Mutations in a minibinder against a tick lipocalin

The target is a lipocalin from Rhipicephalinae ticks.

Target sequence: MDSDNDTIFECLTSNRTHIDYETKKATFVWTVGGTRNVPKQEVPFFVSPGSTPGTMDMLIGDDPDVKEGIFYYFGQDCIVMDLEYRGHLCILWTARYLMHHVPPECIDQFVDTCGVDVDPRRRDLCPDD

Starting binder sequence: PKVVEQALDFLNRPEVQARFGDVVAGIDSEEEIVVVAMMVLMDGYNPEYPDEKEFRARAARRN

This is the structural model for those sequences.
Amino acid sequence: MDSDNDTIFECLTSNRTHIDYETKKATFVWTVGGTRNVPKQEVPFFVSPGSTPGTMDMLIGDDPDVKEGIFYYFGQDCIVMDLEYRGHLCILWTARYLMHHVPPECIDQFVDTCGVDVDPRRRDLCPDD
Amino acid sequence: PKVVEQALDFLNRPEVQARFGDVVAGIDSEEEIVVVAMMVLMDGYNPEYPDEKEFRARAARRN
Repeated sequence: MDSDNDTIFECLTSNRTHIDYETKKATFVWTVGGTRNVPKQEVPFFVSPGSTPGTMDMLIGDDPDVKEGIFYYFGQDCIVMDLEYRGHLCILWTARYLMHHVPPECIDQFVDTCGVDVDPRRRDLCPDD
Repeated sequence: PKVVEQALDFLNRPEVQARFGDVVAGIDSEEEIVVVAMMVLMDGYNPEYPDEKEFRARAARRN
């Protein structure tokens, strides 16, 4: 329940600062937190491929420990994934132009994967709060 | 297992191949597929935002 809060679900705005396609490494600044006792924060994630298909390695902020991201669903305009950040955050990312019109398939995959109770009729899943 | 196939379906779209074909061709292993697909998707493959600079400008105006 708490891993599926709206703020985890909130539109990860990909403020891309650097993508290096040759090394397959990228820096994304993602908004995380805002659930229960975790405030909303913009956090830099330095990502690269993981050791198994469908995973990624992450360096988060200034923490030198490698953390894991797990991809559960890759849609045309959305991703459902688990980020090893302060435990495990099960999140839905959508393309920005869909932030108020999230496709039902994306919501269904998010609900099925993360065990969240989200009304599939909720098209505005990206409030700025 | 299915997430890799889903990512490949995305990468094989003609519009992705047209802009990122060299990137897709540079995938060296199965472990890279979904991460590279995420990079392509988040790099502004978005028909309503023609470039990253305009995307960021619109997000900044939200406040």

All structures and binding outcomes described here are computational predictions, and none comes from an assay.

The first design carries D43Y. In the starting binder, loop residue Asp43 lies against target Ile19 and hydrogen-bonds to target Tyr21. Predicted binding is essentially unchanged, and the starting binder remains the parent sequence. The tyrosine contacts target Arg16 and Ile19 but loses the hydrogen bond, and the pose shifts, so gains and losses may cancel.

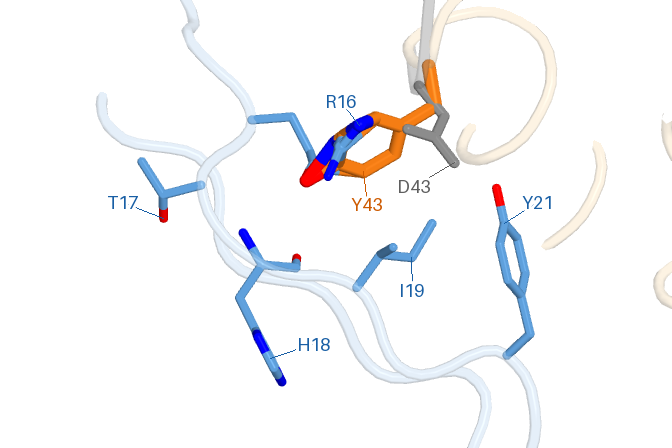
D43Y near target Arg16, Ile19 and Tyr21, with the old side chain in gray, the new one in orange and target residues in blue. These views use one predicted model apiece and draw its polar contacts as dashes; the text goes by what most predictions agree on, which may be fewer bonds.

F55A replaces a phenylalanine in the binder's strand that has no stable contact with the target. The design is predicted to bind about as tightly as the parent and is set aside. In a shifted pose, Ala55 pairs its backbone with target Ser14 and touches Trp93, while the binder's third helix loses contact with target Trp30 and Trp93.

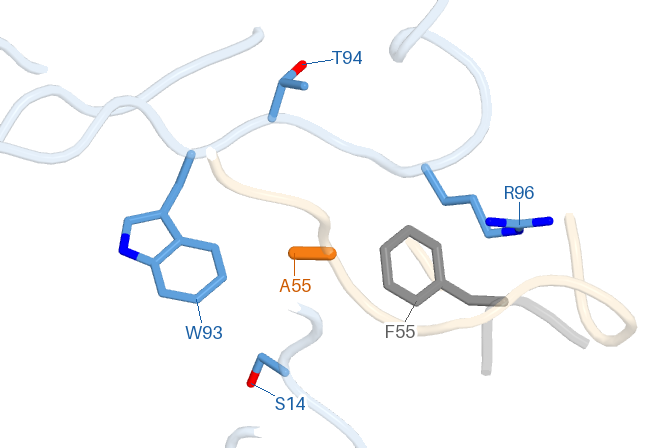
F55A near target Ser14, Trp93 and Thr94, with the old binder superimposed on the new pose.

R58Y alters the same strand, where Arg58 likewise makes no lasting contact. This design is predicted to bind more tightly and becomes the parent sequence. The pose shifts, and Tyr58 settles among target Phe9, Cys11, Leu92, Phe110, Leu125 and Cys126, forming a backbone hydrogen bond with Leu92. An aromatic ring probably suits this hydrophobic pocket better than a charged arginine and helps anchor the strand.

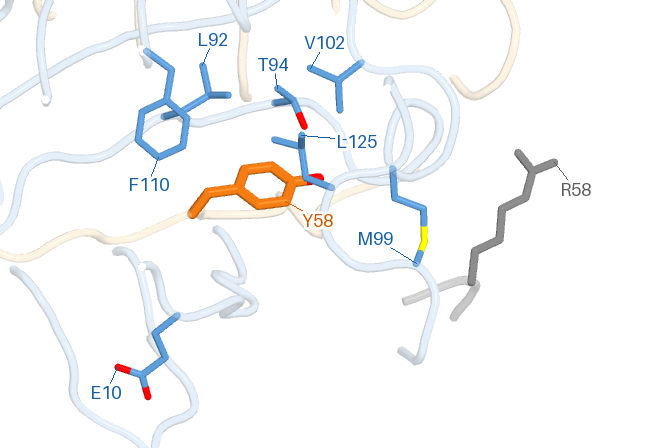
R58Y near target Leu92, Val102, Phe110 and Leu125, with the old binder superimposed on the new pose.

A57G removes the methyl group of the adjacent Ala57, whose backbone hydrogen-bonds to that of target Leu12. Binding is predicted to be tighter, and this design, carrying both R58Y and A57G, becomes the parent sequence. Gly57 keeps the same bond, while binder Val40, Leu41 and Glu52 gain contacts with target Tyr21, Gln76 and Tyr97, respectively. The local contacts do not explain the gain, but glycine may let the strand sit more comfortably in a confined space.

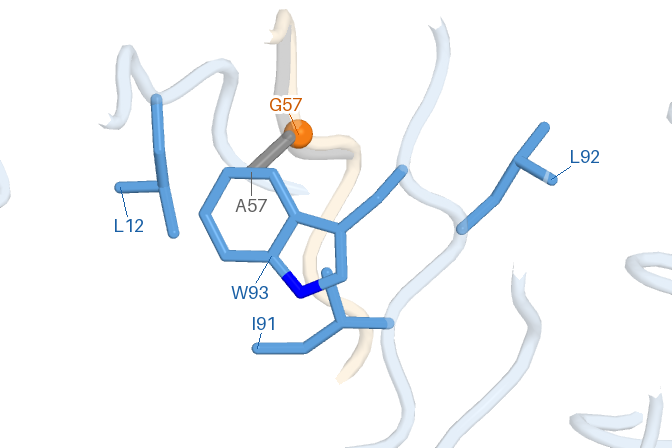
A57G near target Leu12, Ile91, Leu92 and Trp93.

F10M lies in the binder's first helix, where Phe10 rests against target Phe74 and Gln76. The design is predicted to bind more weakly, and the parent is kept. Methionine retains only the Phe74 contact, suggesting that a flexible chain covers this surface less well than a broad ring.

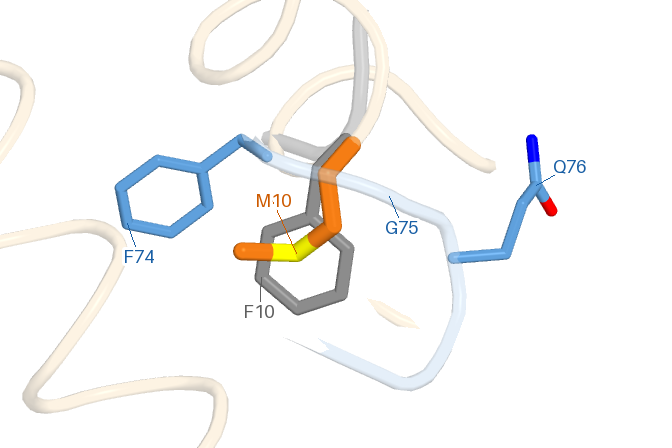
F10M near target Phe74, Gly75 and Gln76.

In the same helix, Q6R replaces a glutamine that contacts target Tyr73 and Phe74 and hydrogen-bonds to the Phe74 backbone. Weaker binding is predicted, so the mutation is dropped. Arg6 still touches both residues but lacks the hydrogen bond, which is the likely cost.

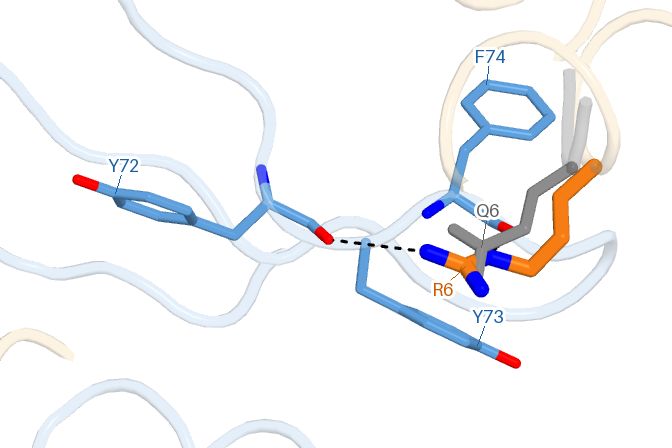
Q6R near target Tyr72, Tyr73 and Phe74.

V36E introduces a charge in the third helix, where Val36 only grazes target Lys24. Predicted binding stays about level, and the parent stands. Glu36 forms a salt bridge with Lys24, but binder Asp28 loses its own, so the lysine appears simply to change partners.

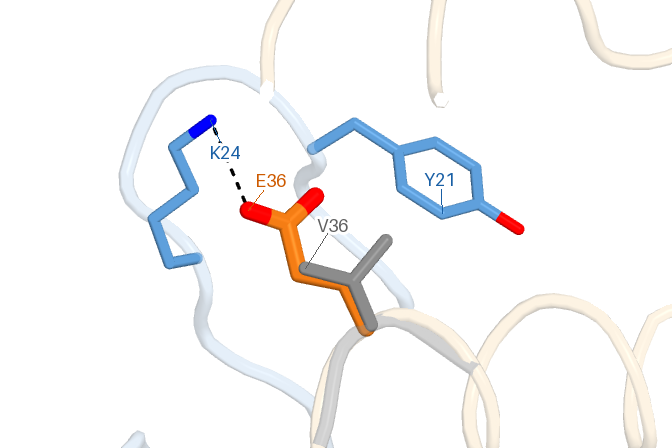
V36E near target Tyr21 and Lys24.

N46T changes a binder loop residue that hydrogen-bonds to target Tyr97. This design is predicted to bind more weakly and is not carried forward. Thr46 has no stable target contact, and neighboring Tyr45 loses its bond to the target Gln76 backbone. The shorter, branched side chain probably cannot reach as the amide does.

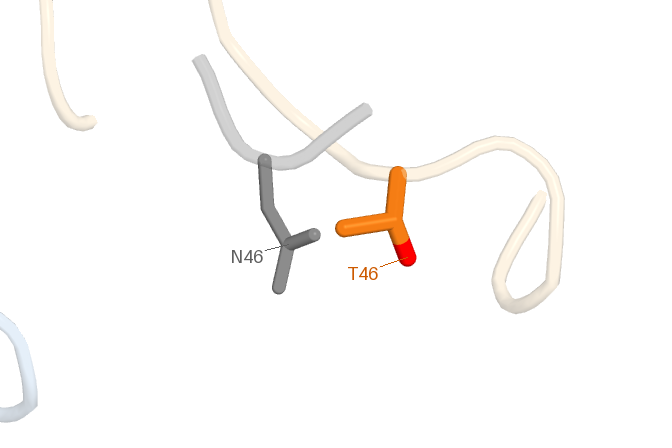
N46T, with the old binder superimposed on the new pose and no target residue close enough to be drawn.

R13Q acts on the loop after the first helix, where Arg13 hydrogen-bonds to target Gln76. The prediction is for weaker binding, and the parent is retained. Glutamine preserves the bond, but binder Phe10 and Leu41 lose contact with Gln76. Arginine may hold that residue in a better position for packing.

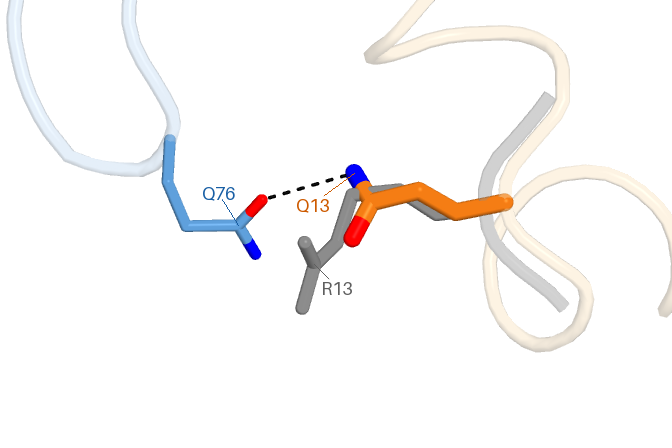
R13Q near target Gln76.

F10V places a small, branched residue where the binder's phenylalanine covers target Phe74 and Gln76. It is predicted to bind more weakly and is discarded. Val10 only brushes target Phe74 and Gly75. Together with the methionine result, this suggests that the site needs the size and shape of a ring as well as hydrophobicity.

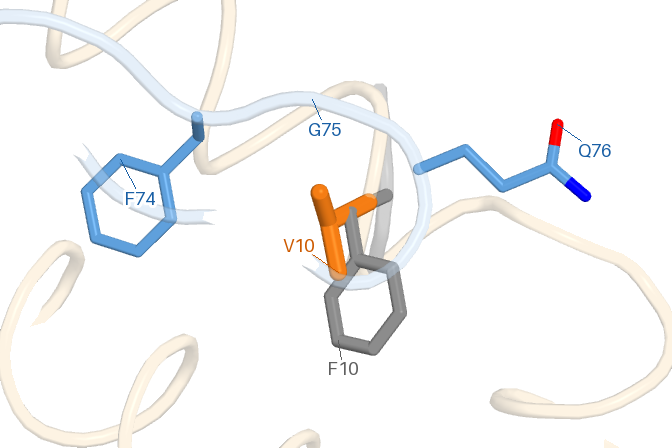
F10V near target Phe74, Gly75 and Gln76.

V34D changes a third-helix valine that sits against target Gly54 and Phe71. Binding is predicted to weaken, leaving the parent in place. Asp34 has the same neighbors, so the likely penalty is moving a carboxylate out of water and against a nonpolar surface with no compensating charge.

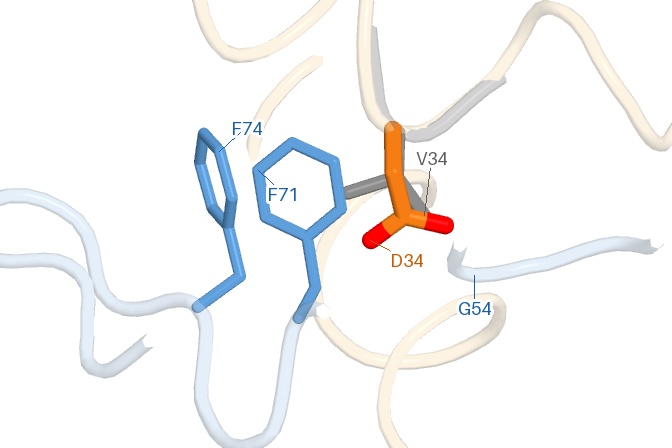
V34D near target Gly54, Phe71 and Phe74.

In the second helix, F20M replaces a phenylalanine that makes only glancing contact with target Tyr21. The design is predicted to bind more weakly and is not kept. Met20 is just as peripheral, so its own contacts offer no explanation. The ring may support the binder's fold, since several contacts elsewhere are lost.

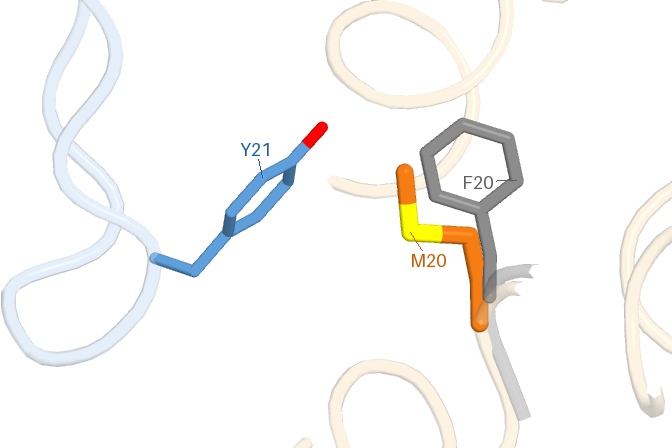
F20M near target Tyr21.

E52D shortens a residue in the loop before the strand, where Glu52 lies against target Tyr97. Predicted binding is weaker, and the parent is unchanged. Asp52 keeps that contact, but binder Arg56 comes close to target Arg96. Repulsion between them may contribute, although the cause is unclear.

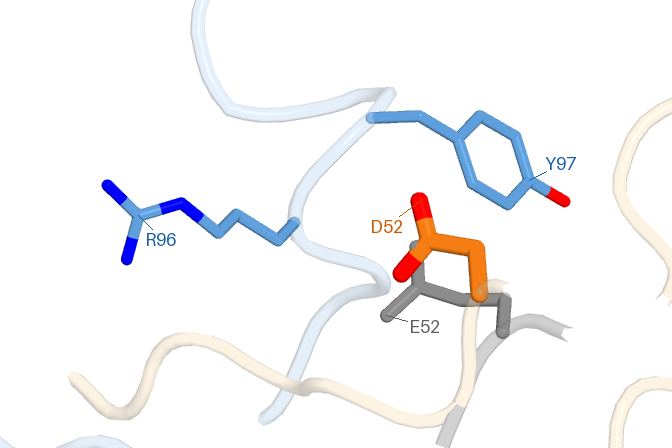
E52D near target Arg96 and Tyr97.

F55H revisits Phe55, which in the current parent pairs its backbone with target Ser14 and contacts Trp93, Thr94 and Ala95. The design is predicted to bind more weakly and is dropped. The smaller, more polar histidine keeps these interactions except the one with Trp93. Alanine was tolerated in the starting binder, so the phenyl ring may matter only once the strand is anchored.

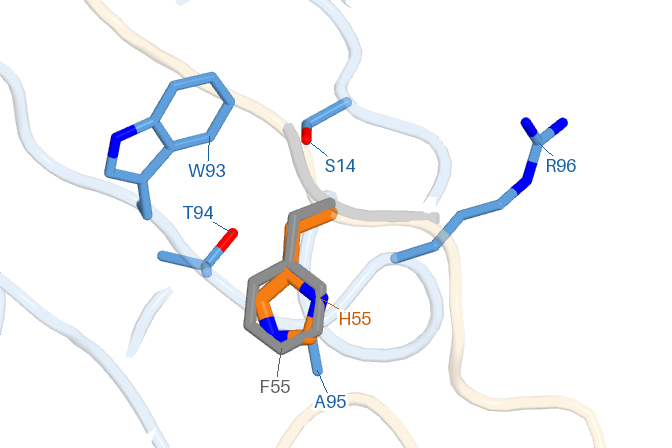
F55H near target Ser14, Trp93, Thr94 and Ala95.

Y45I replaces a binder loop tyrosine that hydrogen-bonds to the backbone of target Gln76. With weaker binding predicted, the parent stays. Ile45 makes no persistent target contact, probably because it lacks both the reach and the hydroxyl group of tyrosine.

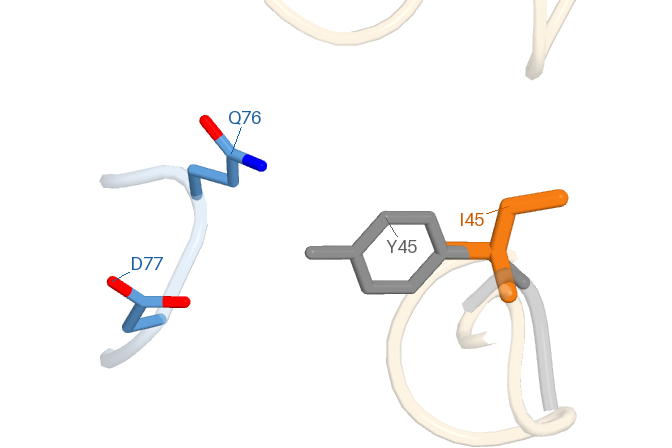
Y45I near target Gln76 and Asp77.

Y49W enlarges a ring in the same loop that lies against target Tyr97. This design is predicted to bind more weakly and is set aside. Trp49 still meets Tyr97, but binder Asn46 loses its hydrogen bond to that residue, and binder Arg56 moves from target Met99 toward Arg96. The bulkier ring may displace its neighbors.

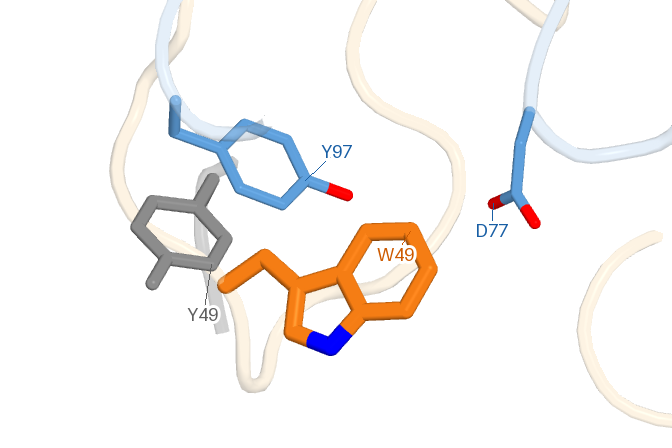
Y49W near target Asp77 and Tyr97.

G57R puts a long, charged side chain at binder Gly57, which contacts the target only through its backbone bond with Leu12. The design is predicted to bind far more weakly, and glycine is retained. Arg57 keeps that bond, forms a salt bridge with target Glu10 and presses against Leu12, Trp30 and Trp93, while binder Phe10, Val40 and Leu41 lose contacts. Crowding and burial of charge probably outweigh the new interactions, consistent with glycine being favored even over alanine.

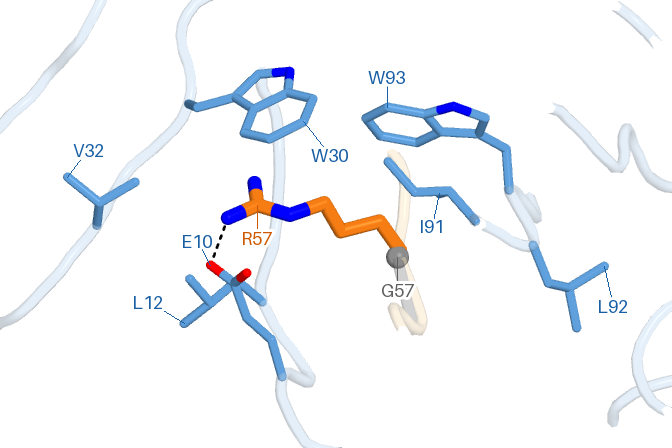
G57R near target Glu10, Leu12, Trp30 and Trp93.

E52L swaps the binder glutamate beside target Tyr97 for a hydrophobic residue. The model predicts weaker binding, and the mutation is discarded. Leu52 touches target Ala95 as well as Tyr97, but binder Asn46 loses its bond to Tyr97. As aspartate also fares worse, the loop may depend on both the length and the polarity of glutamate.

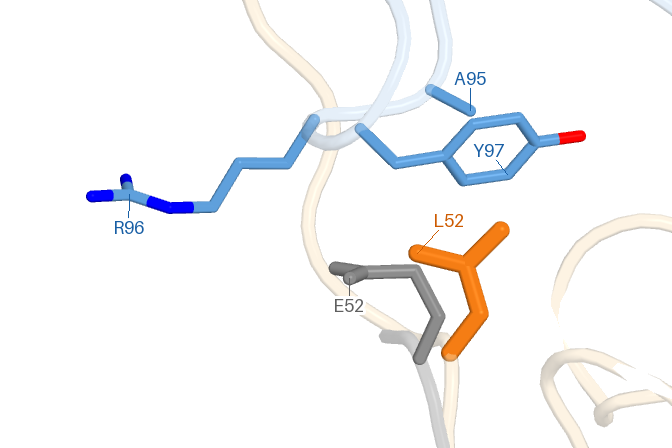
E52L near target Ala95, Arg96 and Tyr97.

L41M alters a third-helix leucine that contacts target Phe74, Gln76 and Ile79. Predicted binding is comparable to that of the parent, which is kept. Met41 preserves these contacts and extends to target Asp77 and Cys78, suggesting that either hydrophobic side chain fills the site adequately.

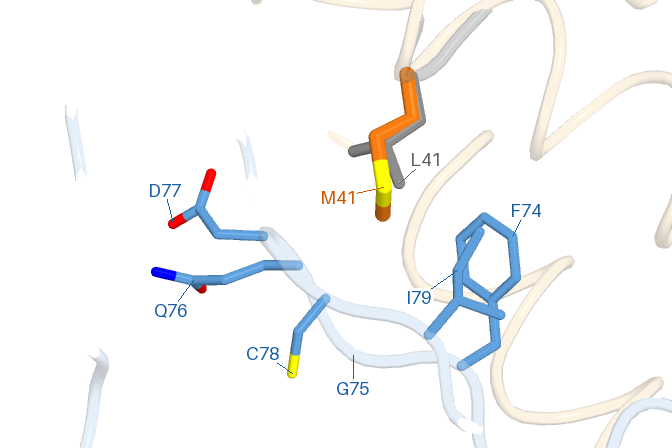
L41M near target Phe74, Gln76, Asp77, Cys78 and Ile79.

The best design overall carries A57G and R58Y. It is predicted to bind far more tightly than the starting binder, and its interface is modelled with confidence.

Final binder sequence: PKVVEQALDFLNRPEVQARFGDVVAGIDSEEEIVVVAMMVLMDGYNPEYPDEKEFRGYAARRN

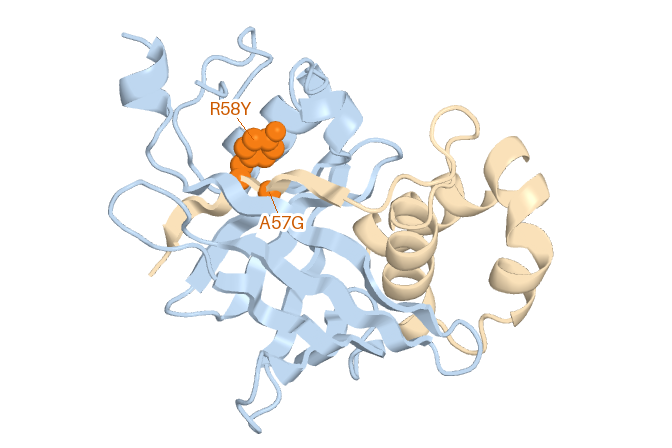
The final complex, with the target in pale blue, the binder in pale orange and the mutated positions as orange spheres.

The predictions favor a binder that combines helical packing with a strand hydrogen-bonded to the target backbone at Glu10, Leu12 and Ser14 on one side and Cys90, Leu92 and Thr94 on the other. In that strand, they favor tyrosine at position 58 for the pocket around target Leu92 and Phe110, glycine at 57, and phenylalanine over histidine at 55. In the helices, they favor an aromatic residue at 10 and hydrophobic residues at 34 and 41, facing the surface around target Phe71 and Phe74. Binder Val35, Met38 and Met39 also contact the target extensively but were not varied.

Around these anchors, the predictions favor retaining the hydrogen-bonding side chains of binder Gln6, Arg13, Tyr45 and Asn46, along with Phe20, Tyr49 and Glu52. They disfavor a bulky, charged residue at 57, an acid at 34, smaller side chains at 10 and a larger ring at 49. A new salt bridge offers no predicted benefit when it merely replaces another or comes with crowding.